# An antibody Fv against a biotin-binding subunit

The target is the biotin-binding subunit of carboxyl transferase from Fervidicoccus fontis, or a domain of it: MVVVTSKVPGKIVDILVKDGDEVKKNQVLLKIESMKMIIETRSPKDGKVEKIFVSKGDFVQKDKPLLEIS

The starting Fv is: VH: EVKLEESGGGLVQPGGSMKLSCAASGFDFREYVQDWVRQSPEKGLEWVAEIDKKRKKYATNYAESVKGRFTISRDDSRSVVYLQMNNLKPEDTGIYYCTGNGPGYWGQGTTLTVSS VL: DIVLTQSPASLAVSLGQRATISCRASESVVKGGFIFLNWFQQKAGQPPKFLIYAADVLFSGVPARFSGSGSGTDFSLIIHPVEEDDTAVYFCQQLKKVPPTFGGGTKLEIK

The predicted pose of the binder on its target:
């Protein structure tokens, strides 16, 4: 079980997965807009999305938990 | 796959004009800031211009060395960014790169040579 | 404008060893808890390739042997272990202030 956290402060602009989805290592999970850049958050491993802690439009700080992968 | 492809470079005399184009694909072009960055042996990498997205009213910024001579624009329906360059000077010579998502994605570049 | 000064201008490093490339900014590139310092790799005949953003965050697909450090005005790109494929010019960039500016580059060769 791995908790995926934000590497940057910013706004969640897209969430590309749902609870229960199977994901592969390096698959884009969500996108954060930070200072005119869209930063892709990618899965660290193959696994299953267990829980998504954020919604589109949320502002997050660096290290904010975003979702869990099992 | 993200792809940015510049075109329109070439040889032009000082005082002339040239228009560069950059065709983009593989990402949602409308949601990204687009930039032009140039490179020359003398000056290295230099940011030239940016154009923001529609939600930011296509706000533009320019390097001081090109302000008043260059105009950046975009066509979101075609996923293309343009750079109109007027009153060209020898110091504008270089490789012009289109970048998307700020400096995140780079095209291969198109070469502009301003010489008599 | 924020001036970025890279050092050294060039270096030669033995295969498998550590390369350290420095970037010094004329003023802080930190604002609101974000570090506006990026690193790029440019191989001969190619456009720059994004390596690191926010001083120390690897861009997707960049090998873990690349790392970044620093804050404020002093930053480093570290390559360890150095591989043949790392022959390139490396650039830092700041995005804190318009105009965005780049360092002059550091040429890395594998001896």
């Amino acid at each position: 079980m791995v908790v995926v956290t934000s590497k940057v402060p910013g706004k969640i602009v897209d969430i590309l997965v749902k609870d229960g989805d199977e994901v592969k290592k390096n698959q884009v999970l969500l996108k954060i807009e930070s200072m005119k850049m869209i930063i892709e958050t990618r899965s660290p491993k193959d696994g299953k999305v267990e829980k998504i802690f954020v919604s589109k439009g949320d502002f997050v700080q660096k290290d904010k938990p975003l979702l869990e992968i099992s | 796959e993200v792809k940015l492809e510049e075109s329109g470079g070439g040889l032009v005399q000082p005082g002339g004009s040239m228009k560069l184009s950059c065709a983009a694909s593989g990402f949602d072009f409308r949601e990204y800031v687009q930039d032009w960055v140039r490179q020359s042996p003398e000056k290295g990498l230099e940011w030239v211009a940016e154009i923001d997205k529609k939600r930011k009213k296509y706000a533009t910024n320019y390097a001081e060395s090109v302000k008043g001579r260059f105009t950046i624009s975009r066509d979101d329906s075609r996923s293309v960014v343009y750079l109109q360059m007027n009153n060209l000077k020898p110091e504008d010579t270089g490789i012009y790169y289109c970048t998307g998502n700020g400096p995140g994605y780079w095209g291969q570049g198109t070469t502009l040579t301003v010489s008599s | 404008d924020i001036v970025l000064t890279q050092s050294p201008a060039s270096l030669a490093v033995s295969l498998g060893q550590r390369a350290t490339i420095s970037c010094r900014a004329s003023e802080s590139v930190v604002k609101g808890g974000f570090i506006f310092l990026n690193w790029f790799q440019q191989k001969a005949g190619q456009p720059p390739k994004f390596l690191i953003y926010a001083a120390d965050v690897l861009f997707s697909g960049v090998p873990a042997r690349f790392s970044g450090s620093g804050s404020g005005t002093d930053f480093s790109l570290i390559i360890h272990p150095v591989e043949e494929d790392d022959t390139a010019v490396y650039f830092c960039q700041q995005l804190k202030k318009v105009p965005p500016t780049f360092g002059g580059g550091t040429k890395l060769e594998i001896k």

Numbering is sequential along each chain; H: and L: mark the heavy and light chains, and target residues have no prefix. All structures and outcomes here are computed predictions, untested by experiment.

The site centres on M35, K36, M37 and I38, where a short loop runs into a strand. The heavy chain meets K36 with H:E50 and H:D52 and lays CDR-H3 against M37 and I38. The light chain covers M35, I39 and the loop from K7 to P9. The starting Fv is our first parent sequence.

## The light chain around P9 and R42

We begin with L:F34L and L:Y53W. The phenylalanine rests on V8 and P9, the framework tyrosine on V8 and I39. The modelled interface deteriorates. The Fv can no longer be placed reliably, so there are no contacts to explain why.

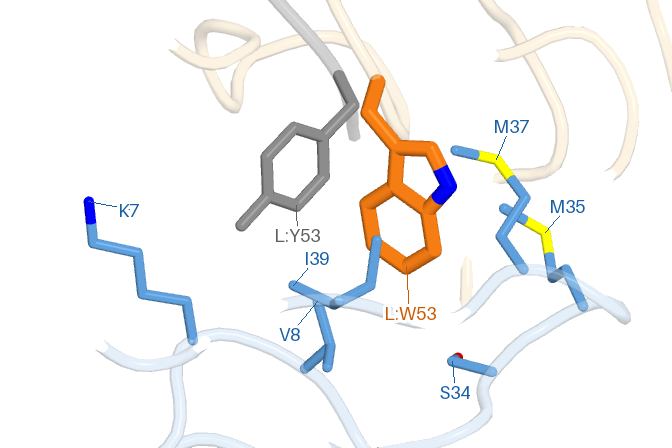
L:Y53W, with the old side chain gray and the new one orange, beside target residues V8, M37 and I39 in blue. In every panel, a dashed line is a polar contact in that particular model; some don't hold up in repeat predictions, and the text doesn't count them.

The next variant pairs H:D28T with L:G33E, at positions that make no consistent contact with the target. The modelled interface improves greatly, and this becomes the parent sequence. L:E33 lies against P9 and hydrogen-bonds to the K62 backbone, while L:A54 picks up M35. Since H:T28 stays clear of the target, the glutamate's reach is the likelier cause, though the mutations are not separated.

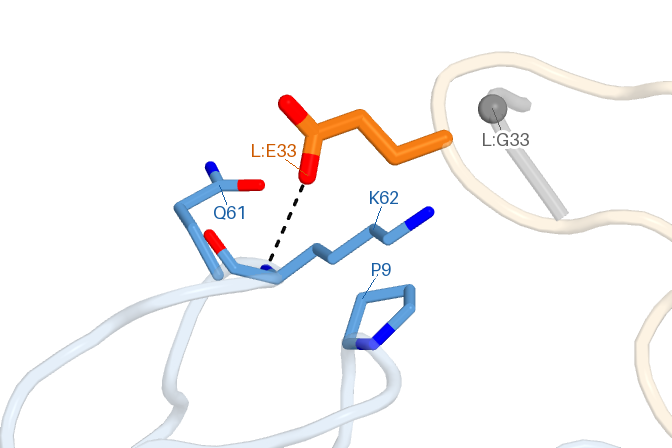
L:G33E beside P9, Q61 and K62.

Now come H:Y32H, L:V57I, L:S60D and L:P100Y. The tyrosine contacts I38, the valine contacts K7, the serine grazes R42, and the proline has no regular partner. Together they improve the modelled interface, and all four enter the parent sequence. H:H32 and L:I57 keep the old partners, L:Y100 leans on K36, and L:D60 forms a salt bridge with R42 despite the nearby acid E40. Either added contact could account for the gain.

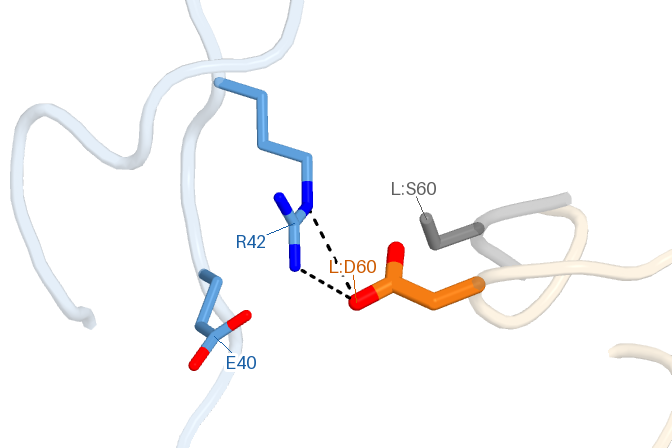
L:S60D beside E40 and R42.

## CDR-L1 and the CDR3 loops around M35 and K36

H:G102S, L:E33D, L:F34R and L:L95K arrive together. The glycine shares a backbone hydrogen bond with K36, which the leucine also contacts; the glutamate reaches P9, Q61 and K62; the phenylalanine covers P9, M35 and F59. The modelled interface deteriorates sharply. The glycine's bond disappears, as do the Q61, K62 and F59 contacts and the salt bridges from H:E50 and H:K53. L:K95 gains a backbone hydrogen bond to K36, but added positive charge may sit poorly against this partly nonpolar surface.

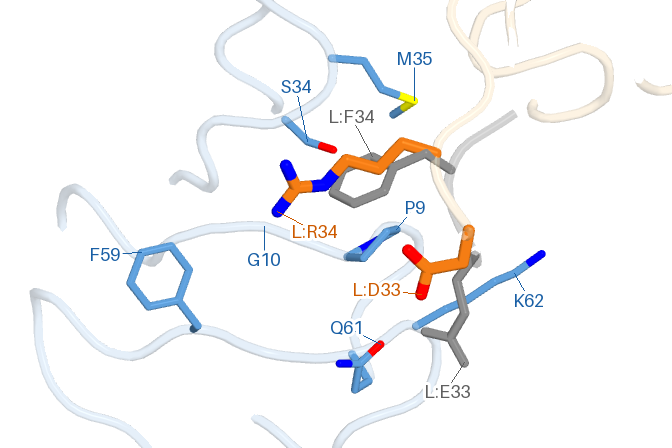
L:F34R and L:E33D beside P9, M35, F59, Q61 and K62.

Another variant carries L:F34L, L:D60N, L:L95F and L:Y100M, altering the ring over P9, the acid paired with R42 and two neighbours of K36. A large deterioration of the modelled interface follows. L:L34 misses F59, L:N60 touches R42 without a salt bridge, L:F95 shifts to M35, and L:M100 disengages. Thinner packing around both F59 and K36 plausibly contributes.

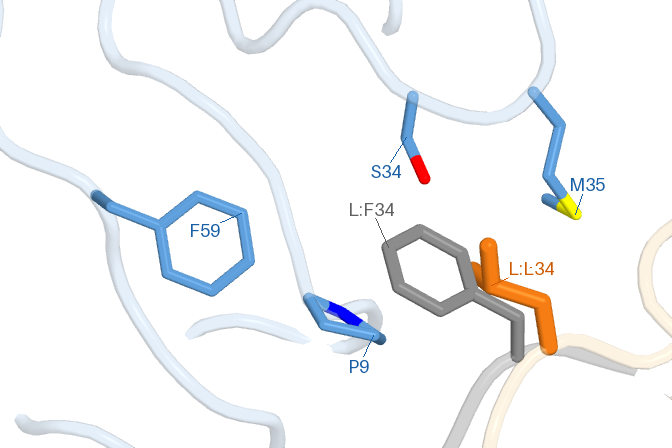
L:F34L beside P9, M35 and F59.

L:F36V and L:L95I replace residues lying against M35 and K36, respectively. Here the modelled interface deteriorates. The valine still meets M35, but the isoleucine leaves K36 and only brushes M35, and L:E33 loses its bond to K62. These beta-branched side chains may follow the target loop less closely.

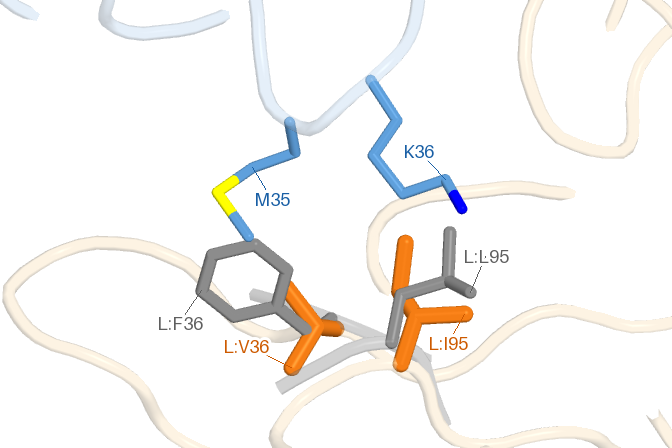
L:F36V and L:L95I beside M35 and K36.

Next are H:N101I, H:G102T, L:F36I and L:Y100L. The asparagine touches M37 and hydrogen-bonds to the I38 backbone, the glycine bonds to K36, and the two rings contact M35 and K36. The modelled interface deteriorates severely, leaving no dependable placement to inspect. Isoleucine cannot make the asparagine's side-chain hydrogen bond, but that is only one possible cause.

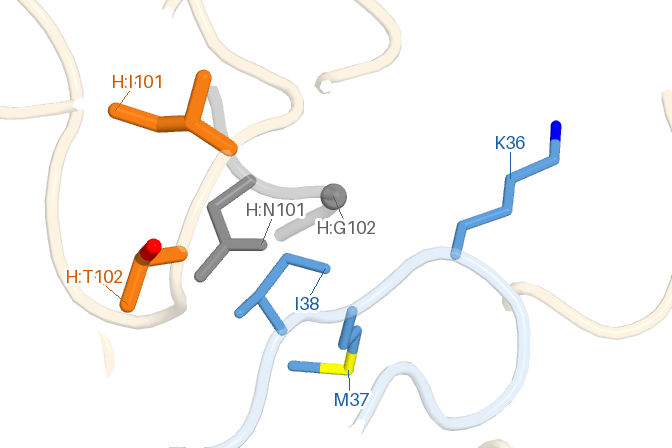
H:N101I and H:G102T beside K36, M37 and I38.

H:N101S, L:E33D, L:F36E and L:Y100W change partners of I38, K62, M35 and K36, in that order. With these, the modelled interface deteriorates greatly. Serine keeps the I38 bond but leaves M37, aspartate loses P9 and K62, and tryptophan stays on K36. L:E36 still meets M35, where a carboxylate is probably a poor match for methionine.

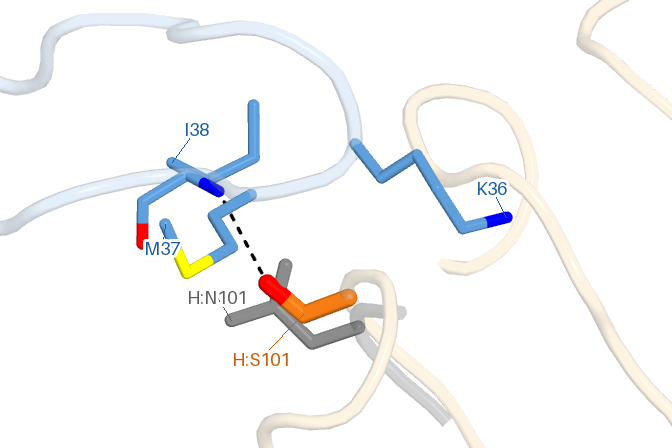
H:N101S beside K36, M37 and I38.

H:E31L and L:Y100R replace a glutamate that skims I38 and the tyrosine on K36. The modelled interface is essentially unchanged, so the parent sequence stays. The leucine remains peripheral, and the arginine brings its positive charge close to K36. The contacts do not explain why this is tolerated, but the tyrosine appears dispensable.

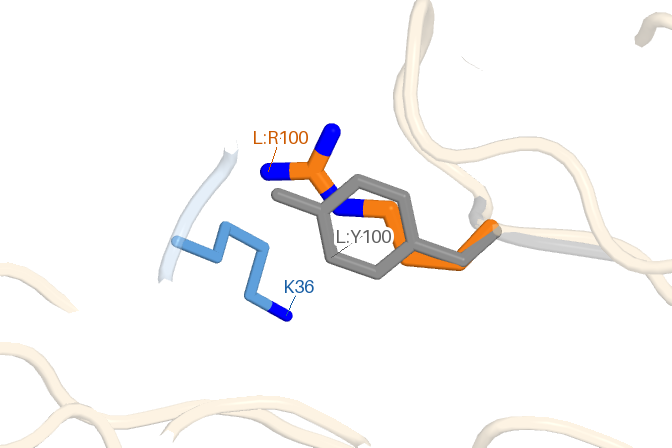
L:Y100R beside K36.

With L:E33G and L:F34Y, we change the glutamate bonded to K62 and the ring spanning P9, M35 and F59. The modelled interface holds level, and neither mutation is kept. Glycine only grazes P9, while tyrosine retains P9 and M35. This tempers the earlier reading of L:G33E: either the glutamate matters less in this background or the tyrosine compensates.

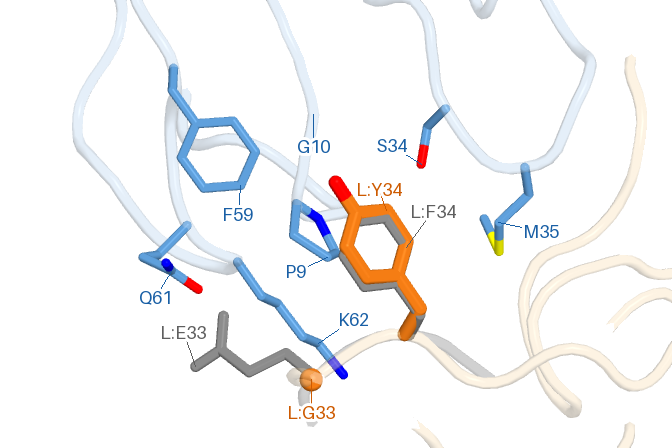
L:F34Y and L:E33G beside P9, M35, F59, Q61 and K62.

L:E33D and L:F36Q alter that same glutamate and the phenylalanine on M35. The result is a steep deterioration of the modelled interface. Aspartate makes only glancing contact with Q61, as does glutamine with M35, and L:F34 loses F59. Since removing the glutamate can be tolerated, I suspect the missing ring on M35, although aspartate may do harm of its own.

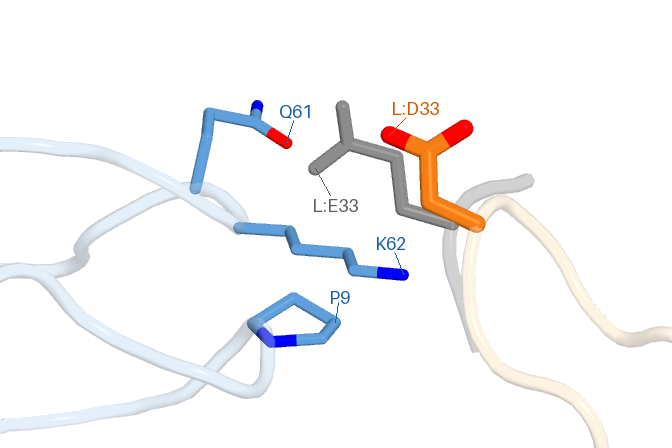
L:E33D beside P9, Q61 and K62.

## The M37 patch and its charged surroundings

Consider L:F34L, L:I35L and L:Y53L. The phenylalanine covers P9, M35 and F59, the isoleucine brushes M35, and the tyrosine lies across M37 and I39. The modelled interface deteriorates. L:L35 stays marginal, L:L53 adds M35, and L:D56 pairs with K62, but L:L34 misses F59 and L:Y100 leaves K36. Leucine may be an inadequate substitute for a broad aromatic face.

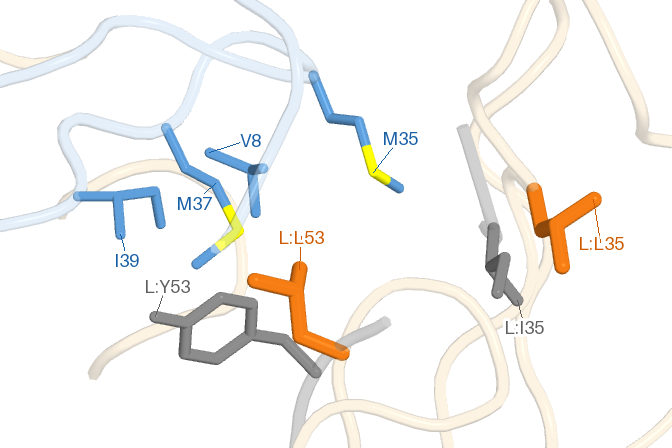
L:Y53L and L:I35L beside V8, M35, M37 and I39.

H:V33P, H:P103L and L:F36Y change residues touching K36, M37 and M35, respectively. Little changes in the quality of the modelled interface, and the parent sequence stands. H:P33 and L:Y36 keep those partners; H:L103 lets go of M37 as L:F59 takes it up. Tyrosine probably serves at L:36 because it preserves the ring.

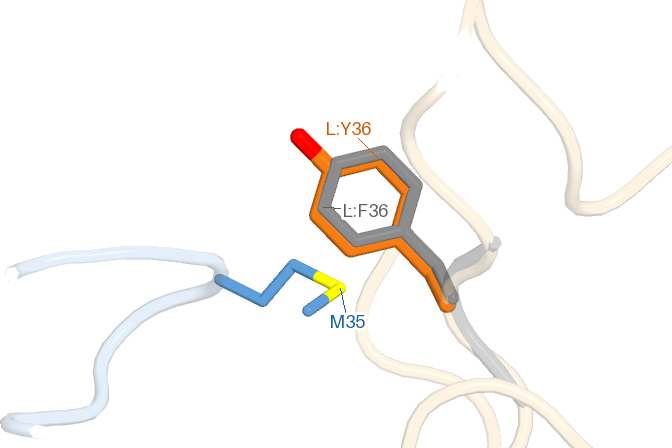
L:F36Y beside M35.

H:E31K and H:K53L replace a faint contact with I38 and a salt bridge to the target's E33. The modelled interface fares about the same, and both are left behind. H:K31 still only skims I38, and H:L53 has no regular partner. The lost bridge seems to be worth little, as is common when water competes for the charges.

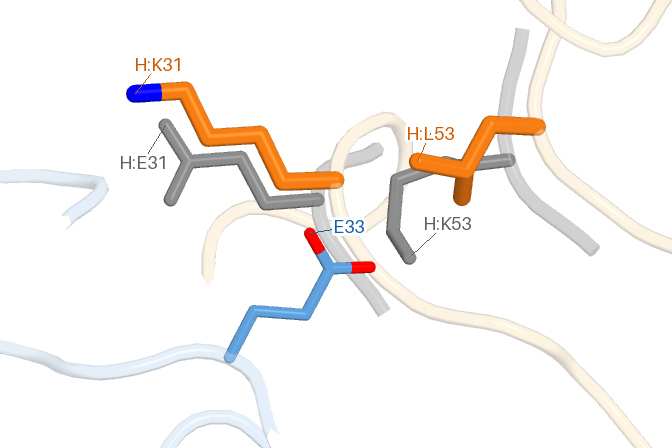
H:E31K and H:K53L with the target's E33.

The following variant combines H:G104M, L:I57V and L:L95H. The glycine makes no consistent contact, the isoleucine touches K7, and the leucine touches K36. The modelled interface improves, giving a new parent sequence. H:M104 settles against M37, L:H95 hydrogen-bonds to the M35 backbone, and the restored valine keeps K7. L:Y53 also regains V8, and L:D56 pairs with K62. Extra nonpolar cover for M37 and a polar partner for the backbone both make chemical sense, though neither is tested alone.

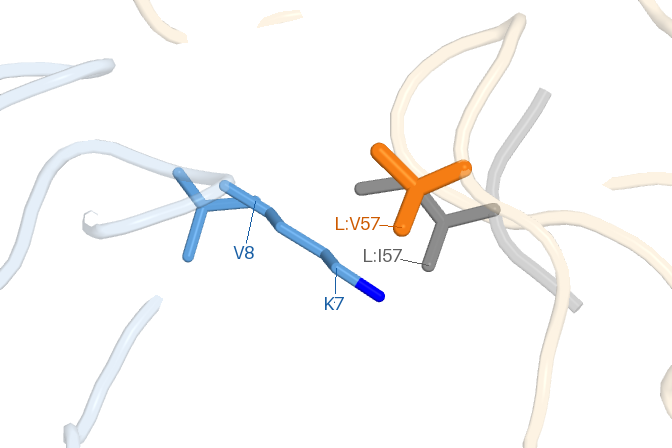
L:I57V beside K7 and V8.

From here come H:R55E, H:G102T, L:F34L and L:D60S. In this parent sequence the arginine pairs with the target's E33, the glycine grazes K36, the ring covers P9 and F59, and the aspartate pairs with R42. This time the modelled interface deteriorates. Both salt bridges go, and leucine trades F59 for M35. Threonine bonds to the K36 backbone, yet H:P103 and L:F50 lose M37, suggesting that the surrounding packing shifts.

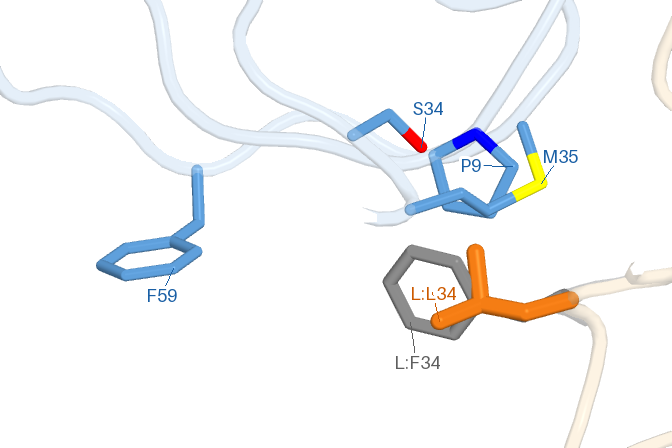
L:F34L beside P9, M35 and F59.

H:D52S and L:Y53Q replace an aspartate now only lightly touching K36 and the tyrosine across V8, M37 and I39. The pair makes the modelled interface deteriorate. Serine has no lasting contact, and glutamine merely brushes M37 and I39. Uncovering that hydrophobic patch is the likelier cost.

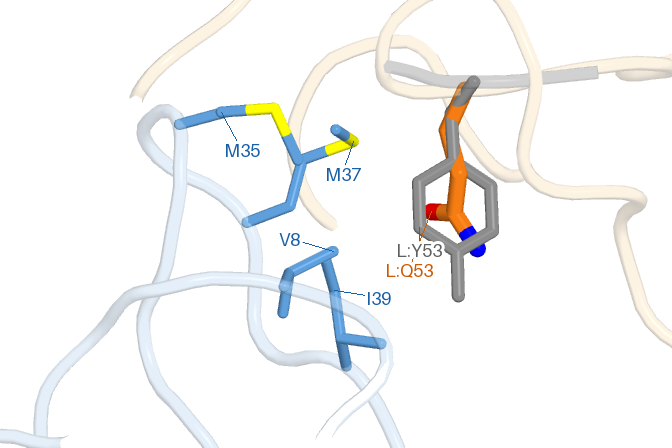
L:Y53Q beside V8, M35, M37 and I39.

H:R55K and L:D60N alter the salt bridges to the target's E33 and R42. The modelled interface is about as good as before, and the parent sequence is retained. Lysine sits near the like-charged K11, asparagine still lies against R42, and L:D56 loses its pairing with K62. These outlying ion pairs appear to contribute little.

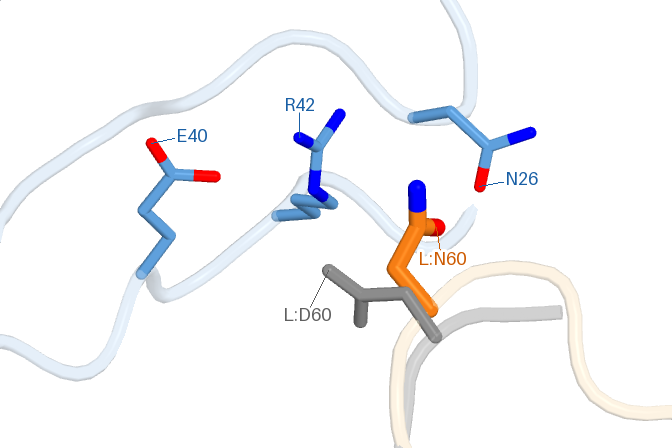
L:D60N beside N26, E40 and R42.

## What the site asks of a binder

The best design carries H:D28T, H:Y32H, H:G104M, L:G33E, L:S60D, L:L95H and L:P100Y. Its interface is confidently modelled and greatly improved over the start.

Its sequence is: VH: EVKLEESGGGLVQPGGSMKLSCAASGFTFREHVQDWVRQSPEKGLEWVAEIDKKRKKYATNYAESVKGRFTISRDDSRSVVYLQMNNLKPEDTGIYYCTGNGPMYWGQGTTLTVSS VL: DIVLTQSPASLAVSLGQRATISCRASESVVKGEFIFLNWFQQKAGQPPKFLIYAADVLFDGVPARFSGSGSGTDFSLIIHPVEEDDTAVYFCQQHKKVPYTFGGGTKLEIK

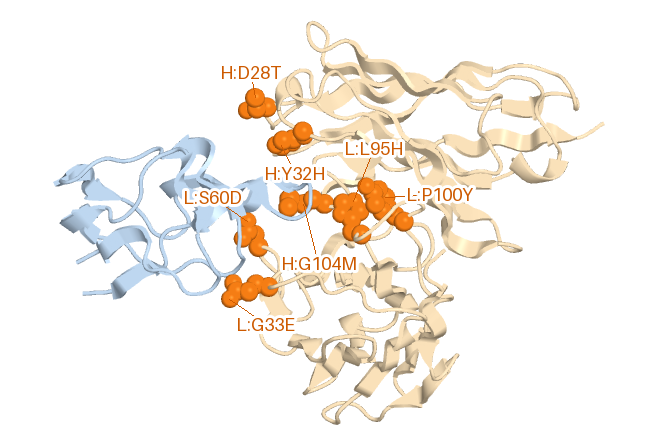
The final complex, with the target pale blue, the binder pale orange and side chains that differ from the start as orange spheres.

The predictions favor aromatic cover for the target's nonpolar surface: phenylalanine or tyrosine at L:34 over P9 and at L:36 over M35, and tyrosine at L:53 across V8, M37 and I39. They also favor a nonpolar side chain such as H:M104 on M37, and polar groups that reach the target's backbone: H:N101 to I38, L:H95 to M35 and, less certainly, L:E33 to K62. K36 is met by a salt bridge from H:E50 and a hydrogen bond from the more replaceable L:Y100. Individual salt bridges to the target's E33 and R42 look optional.

Because mutations always come in groups, the cautions rest on recurring patterns. The predictions argue against nonaromatic residues at L:34, L:36 and L:53, against shortening L:E33 to aspartate, and against giving H:G102 a side chain where CDR-H3 approaches K36.